The target is ACR from Methanocella.

Target sequence: MAVLRKGDGTVVASEVEMADTLLKQTIGLMFRKSIPSGYAMIFDMRREQYISIHMMFVFFPIDLVYLDRNRRIIDIKRHLRPWIGVAAAKKPARYAIELPDGTVEACGLKESETLEW

Starting minibinder sequence: DNKEELKRMLSKVKNEKLSKEELDALEDQANRIKYRVIVSLREGKITRAQYREQIGLVLGILIHTIAKIQALEAQ

A model of the two together, with the target as the first chain:
Amino acid sequence: MAVLRKGDGTVVASEVEMADTLLKQTIGLMFRKSIPSGYAMIFDMRREQYISIHMMFVFFPIDLVYLDRNRRIIDIKRHLRPWIGVAAAKKPARYAIELPDGTVEACGLKESETLEW
Amino acid sequence: DNKEELKRMLSKVKNEKLSKEELDALEDQANRIKYRVIVSLREGKITRAQYREQIGLVLGILIHTIAKIQALEAQ
Repeated sequence: MAVLRKGDGTVVASEVEMADTLLKQTIGLMFRKSIPSGYAMIFDMRREQYISIHMMFVFFPIDLVYLDRNRRIIDIKRHLRPWIGVAAAKKPARYAIELPDGTVEACGLKESETLEW
Repeated sequence: DNKEELKRMLSKVKNEKLSKEELDALEDQANRIKYRVIVSLREGKITRAQYREQIGLVLGILIHTIAKIQALEAQ
């Protein structure tokens, strides 16, 4: 079972779901009632590109981090609002990670940090 | 602005028999337009109503495309 960690070993999420197919990436967290604390969905885009995220049919707020090919945080979006929230990476990213609302602050996630899973 | 292009794409995926290559291209095009729509909303160039409509069309295109790709893979 994969675990999402900071470089210092801090656990960011213990329930990790990989969005590594077109269907999973299209649906994402849509239509879910909730996600548990300690959850992460990792979008593996297979190449660096501009990644955009919408919140249509997502019923709860989330935090979002964008990572480059070296798994380094390059952009952070906090509190994407249900339905109307949108995000676009400010530069090309390889991964996007969707997290429960408040996770960025609780774990102290900052740009330039490397995440592991 | 993207509305008419998206409507044409949706009609195409719903009504035409498309190859795997054409379906892959349509999926890629839909994702590029998704990015443009999201940026346009952030920049204030479209209303929330336009955003909802255009993202709804993108989702329709993607779902039909994925369903047809899966049907081809099951043959």

All structures and effects here were computed, with outcomes judged by interface scores, and none was measured in the lab.

## Round 1: I55->M

The binder's I55, on helix 3, lay against target H54 and M56. Replacing it with methionine was predicted to be harmful, so the starting sequence remained the working design. The variant could not be placed reliably on the target, leaving no contacts to explain the loss.

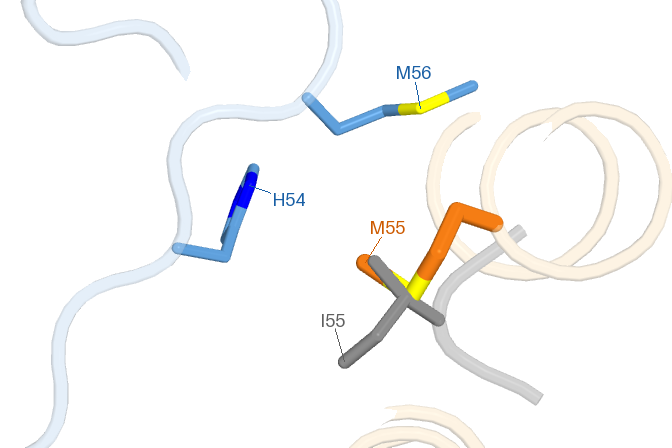
I55->M beside target H54 and M56, with the old side chain in gray, the new one in orange and target residues in blue. These views use one predicted model apiece and draw its polar contacts as dashes; some don't hold up in repeat predictions, and the text doesn't count them.

## Round 2: L59->S

One turn along helix 3, L59->S replaced a leucine that touched target M30, H54 and F57. Predicted binding was weaker, and the leucine stayed. No dependable model of the complex emerged, but a small, polar serine would plausibly cover this largely nonpolar patch less well.

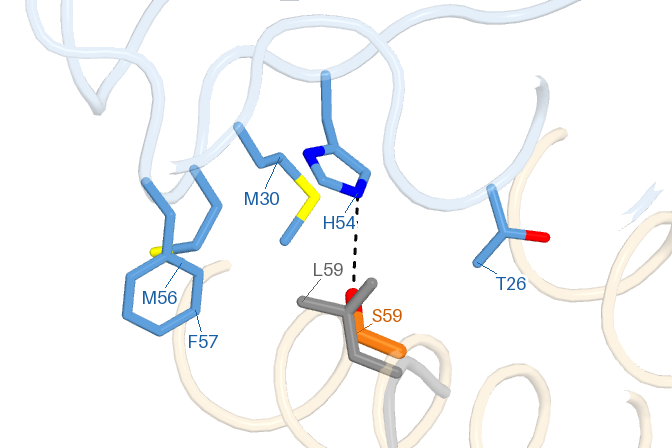
L59->S with target M30, H54 and F57.

## Round 3: R42->E

R42, on binder helix 2, rested on target V86 and hydrogen-bonded to the backbone of A88. Reversing its charge with glutamate gave a variant that was superior by the score and became the working design.

E42 still touched V86 but lost the hydrogen bond. Elsewhere, binder K34 gained a hydrogen bond to the backbone of target S52, and binder I55 lost contact with target M56. The arginine's bond was apparently dispensable, and the benefit may have come from helix 2 settling differently against the target's strands.

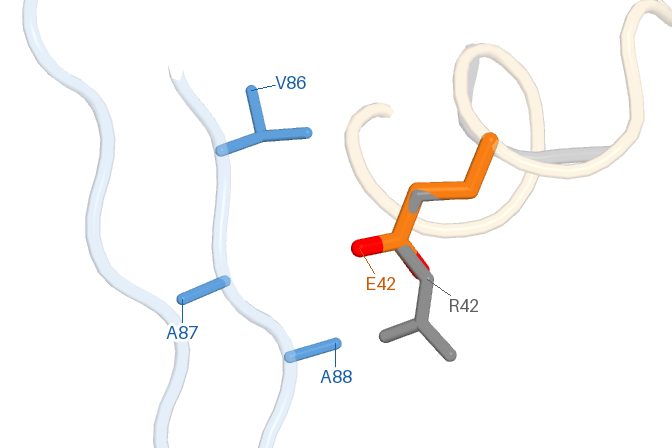
R42->E next to target V86, A87 and A88.

## Round 4: I38->Y

Tyrosine replaced I38, a helix 2 residue nestled among target S52, H54 and V86. This was expected to hurt badly and was not kept. The binding geometry was uncertain, though a reasonable guess is that the ring is too bulky for a space that suits isoleucine.

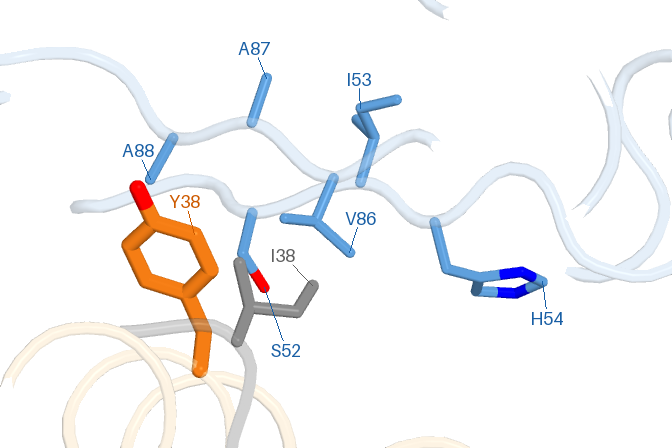
I38->Y among target S52, H54 and V86.

## Round 5: Y35->M/I38->F

Both substitutions were on helix 2. Binder Y35 had lain against target Y50, I51, S52 and A88 while hydrogen-bonding to the backbone of A89, and binder I38 had touched target S52, H54 and V86.

The pair was far inferior by the score and was dropped, with no trustworthy placement to inspect. A ring at 38 may again have crowded the interface, and methionine lacks the tyrosine's ring and hydroxyl, but this round cannot divide the blame.

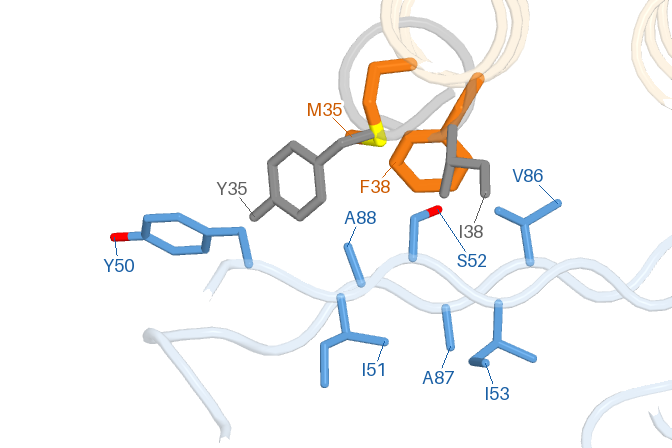
Y35->M/I38->F facing target Y50, I51, S52, V86 and A88.

## Round 6: R52->Y

On binder helix 3, R52 leaned on target M56 and was changed to tyrosine. The substitution was predicted to be helpful and joined R42->E in the working design.

Y52 kept the M56 contact, while binder I55 regained it and binder Y51 lost it. Aromatic rings pair well with methionine, so tyrosine may offer this loop residue a better surface than a flexible, charged arginine does.

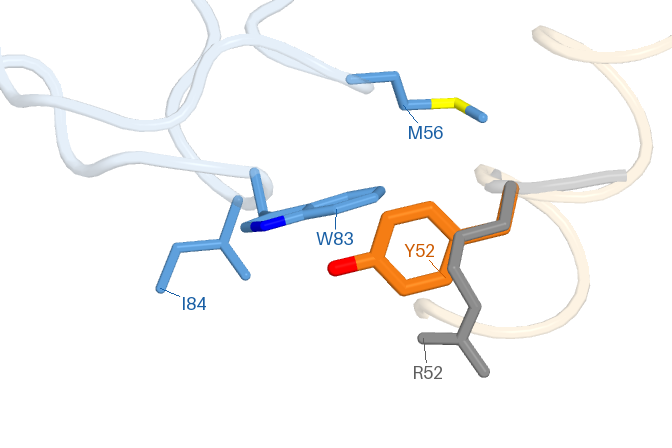
R52->Y near target M56, W83 and I84.

## Round 7: K34->L

Leucine took the place of K34 on helix 2, which had been hydrogen-bonding to the backbone of target S52. Predicted binding became much weaker, so lysine was retained. The variant's position on the target was unresolved. A leucine side chain cannot donate a hydrogen bond, which probably accounts for some of the loss.

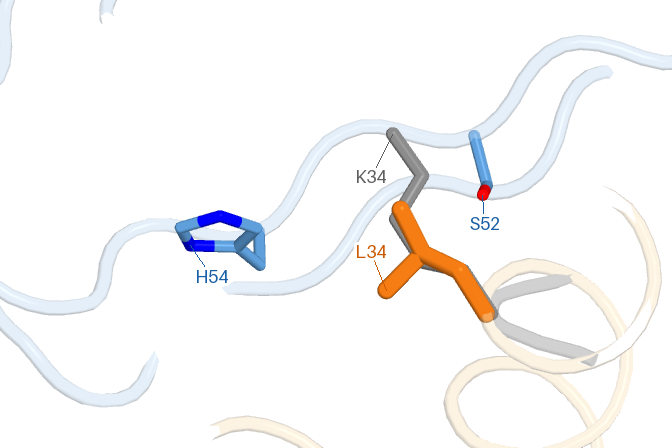
K34->L laid onto the earlier design's pose, with target S52 and H54.

## Round 8: Y35->N

Y35->N shortened the helix 2 side chain that spanned target Y50, I51, S52 and A88 and bonded to the A89 backbone. By the score the result was far inferior, and it was discarded. Without a reliable structure the reason is an inference: asparagine can form hydrogen bonds, but it has neither the reach nor the broad face of tyrosine.

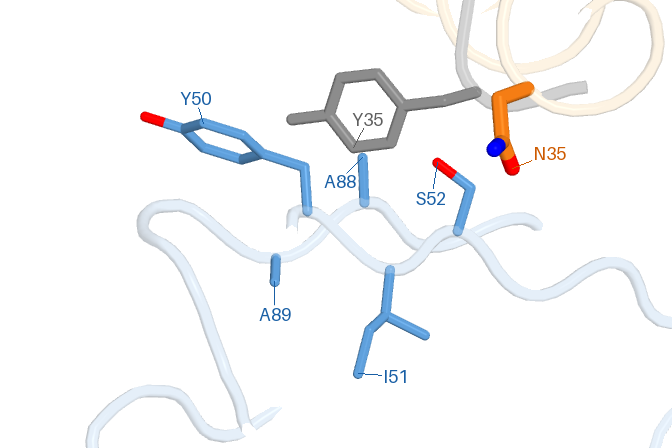
Y35->N with target Y50, I51, S52, A88 and A89.

## Round 9: I63->F

I63, on helix 3, only grazed target T26 and I27. With phenylalanine there, predicted binding was stronger, and the substitution was carried forward. F63 made fuller contact with both residues, suggesting that the larger nonpolar side chain bridged a gap to the target helix.

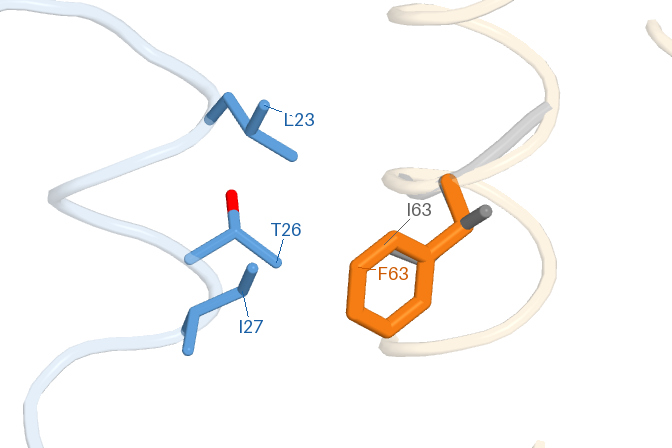
I63->F opposite target L23, T26 and I27.

## Round 10: E27->K/I33->V

Of these helix 2 residues, E27 touched target L22, whereas I33 had no consistent partner on the target. Together the substitutions were expected to help, and both entered the working design.

K27 still touched L22, and V33 likewise made no lasting contact. The contacts do not explain the gain, and neither substitution can be credited alone.

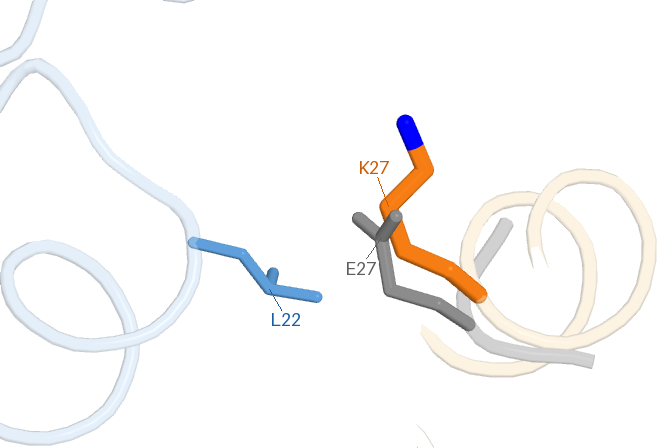
E27->K beside target L22.

## Round 11: R48->I/L59->N

On helix 3, R48 rested against target I84 and hydrogen-bonded to its backbone, while L59 now touched target M30. Changing them to isoleucine and asparagine was predicted to be very harmful, and neither change was kept.

I48 had no stable contact with the target, and N59 exchanged the M30 contact for a hydrogen bond to target H54. The new bond apparently did not make up for what was lost, although the cost of each substitution is unknown.

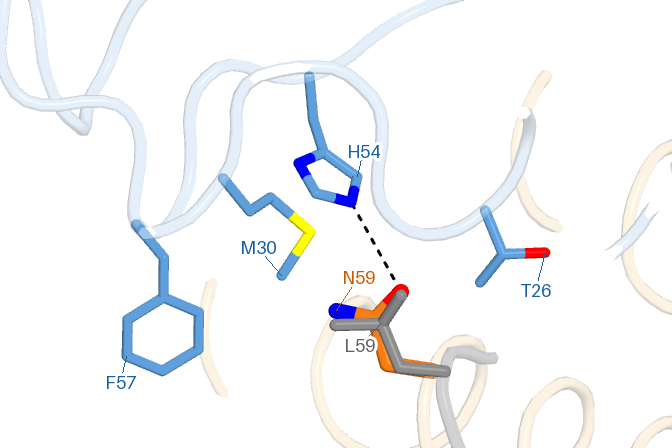
L59->N with target T26, M30, H54 and F57.

## Round 12: I55->M

I55->M was tried again on the updated working design, where this helix 3 isoleucine touched target H54 and M56. This time it was predicted to be harmless but offered no advantage, so isoleucine stayed.

M55 reached the same target residues, as one nonpolar side chain standing in for another often can. The contrast with round 1 suggests that a substitution's effect depends on the rest of the binder.

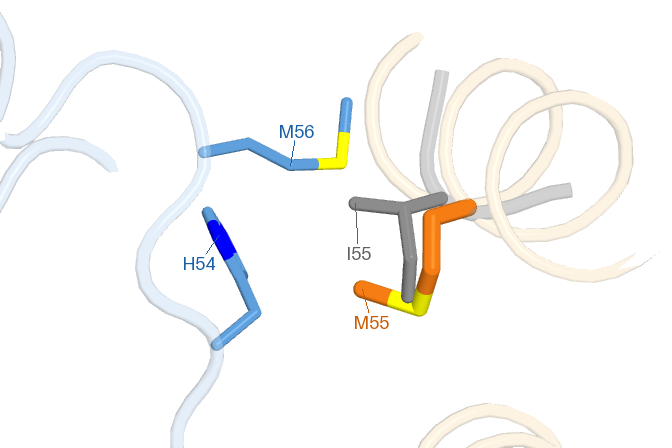
I55->M against target H54 and M56.

## Round 13: D28->T/Y35->L

This pair replaced D28, which formed a salt bridge with target R47, and its helix 2 companion Y35, which covered target Y50, I51, S52 and A88 and bonded to A89. Much weaker binding was predicted, and the working design was unchanged.

T28 lost the salt bridge, and L35 reached only Y50 and S52. On helix 3, binder R48 lost its bond to target I84 and binder Y52 left target M56, although binder L59 picked up target F57. Either substitution could have contributed, and the distant changes hint that the binder shifted.

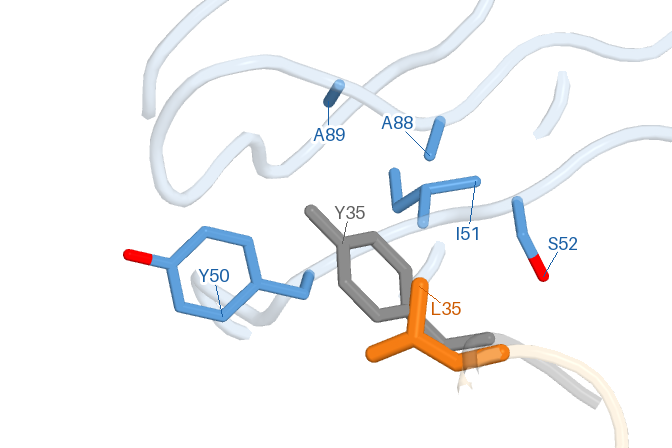
Y35->L near target Y50, I51, S52, A88 and A89.

## Round 14: K34->A

The helix 2 lysine bonded to the backbone of target S52 was cut back to alanine. This was expected to hurt and was not adopted.

A34 only brushed S52, and the hydrogen bond was gone. Since leucine also lost ground here, that bond probably matters. Leucine's larger penalty might reflect awkward bulk, though it was tried on a different background.

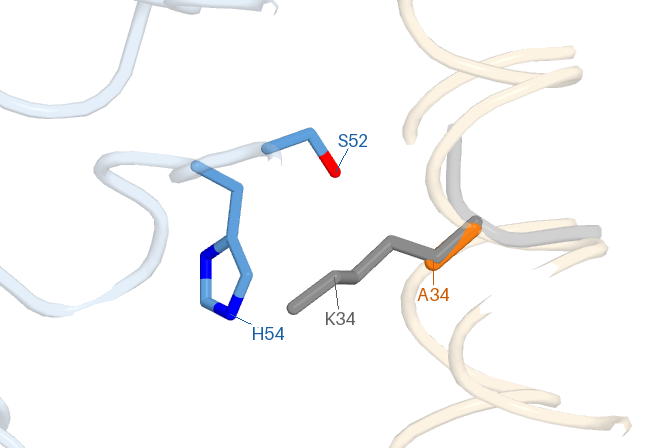
K34->A next to target S52 and H54.

## Round 15: F63->Y

F63->Y added a hydroxyl to the helix 3 ring that by now sat against target L23, T26 and I27. The variant was inferior by the score, and phenylalanine remained. Y63 held no consistent contact with the target, perhaps because this mostly nonpolar surface offered the hydroxyl no room or no suitable partner.

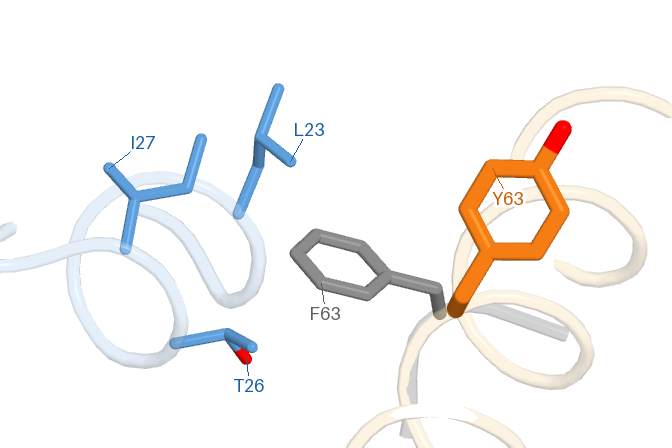
F63->Y facing target L23, T26 and I27.

## Round 16: L59->I

L59, in contact with target M30 from helix 3, was swapped for its isomer isoleucine. Predicted binding weakened, so the swap was dropped.

I59 lost M30 and only skimmed target H54 and F57. Hydrophobicity alone seems insufficient here, since branching closer to the backbone changes where the side chain can reach.

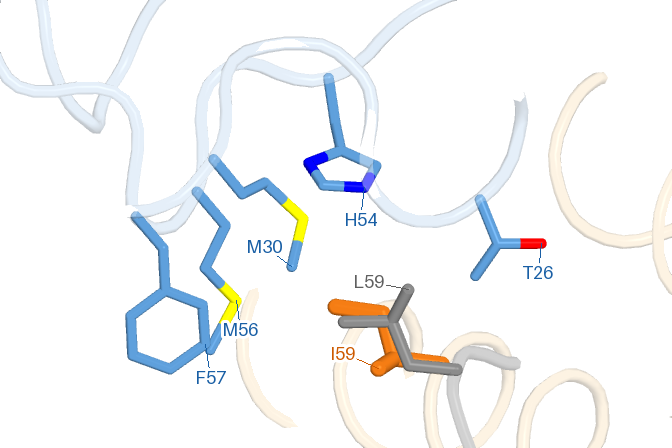
L59->I among target M30, H54 and F57.

## Round 17: Y35->L

Here Y35->L was made alone, removing the helix 2 ring that met target Y50, I51, S52 and A88 and bonded to the A89 backbone. It was predicted to be very harmful, and tyrosine was kept.

L35 touched only S52. As in round 13, binder R48 lost its bond to target I84, and binder L59 gained target F57. Y35->L was thus enough for a large loss without D28->T, probably because leucine matches neither the tyrosine's coverage nor its hydrogen bond.

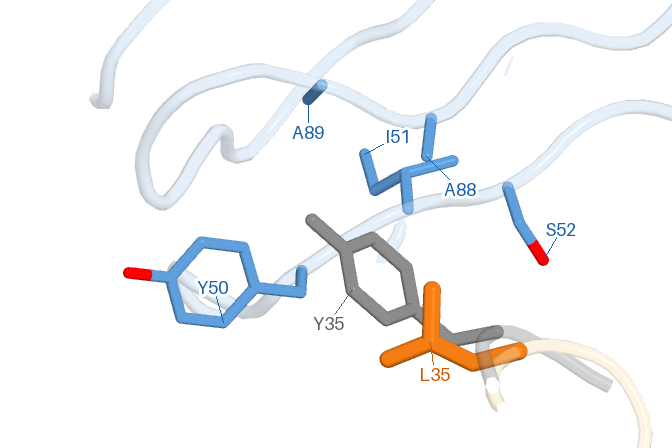
Y35->L with target Y50, I51, S52, A88 and A89.

## Round 18: K27->A

Alanine replaced K27, the helix 2 residue lying against target L22. The variant was superior by the score and became the working design.

A27 still touched L22, just as glutamate and lysine had, so the contacts do not settle the reason. A methyl group may suffice beside this leucine while keeping charge away from it, and alanine also favors helix formation.

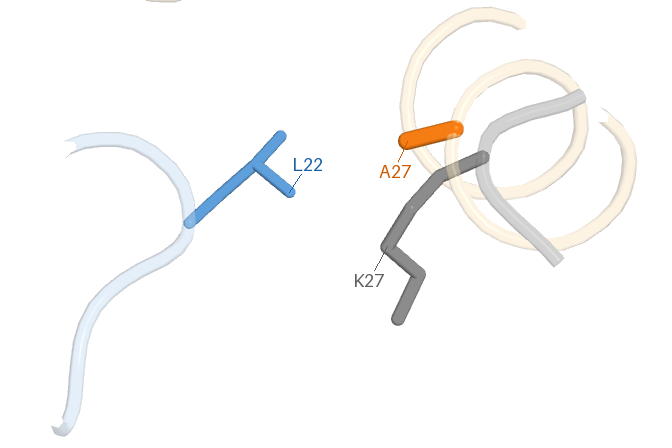
K27->A beside target L22.

## The final design and what the predictions favor

The best design was that of round 18. It carried E27->A/I33->V/R42->E/R52->Y/I63->F relative to the start, was far superior to it by the score, and had a confidently predicted interface.

Final sequence: DNKEELKRMLSKVKNEKLSKEELDALADQANRVKYRVIVSLEEGKITRAQYYEQIGLVLGILFHTIAKIQALEAQ

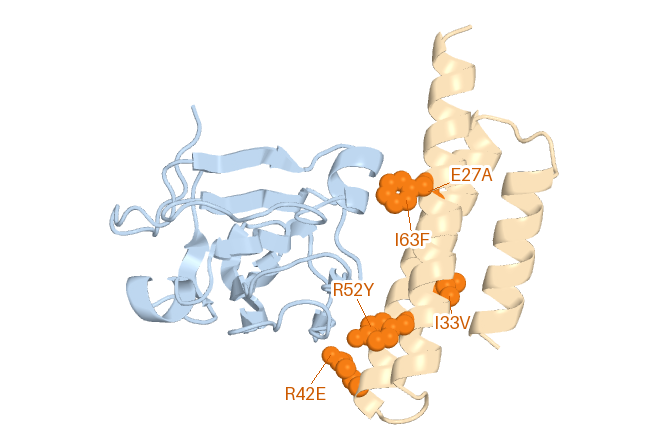
The whole final complex, with the target in pale blue, the binder in pale orange and side chains that differ from the start as orange spheres.

On binder helix 2, the predictions favor tyrosine at 35, spread across target Y50, I51, S52 and A88 and bonded to the A89 backbone. They also favor lysine at 34 to reach the backbone of target S52, and a compact isoleucine at 38 against target S52, H54 and V86. Glutamate is preferred to arginine at 42, and alanine suits position 27 beside target L22.

On binder helix 3, they favor well-fitted nonpolar surfaces: tyrosine at 52 on target M56, leucine at 59 near target M30, and phenylalanine at 63 on target T26 and I27. Leucine was the best residue tried at 59, although it was not among the final model's contacts. Position 55 takes isoleucine, with methionine tolerated only in the later background. Binder L41, Y51, L62 and I66 also touch the target but were never varied, and R48, which bonds to the backbone of target I84, was never changed alone.

The predictions argue against aromatic bulk at binder position 38, smaller nonaromatic residues at 35, side chains that cannot hydrogen-bond at 34, polar or beta-branched residues at 59, and a hydroxyl on the ring at 63.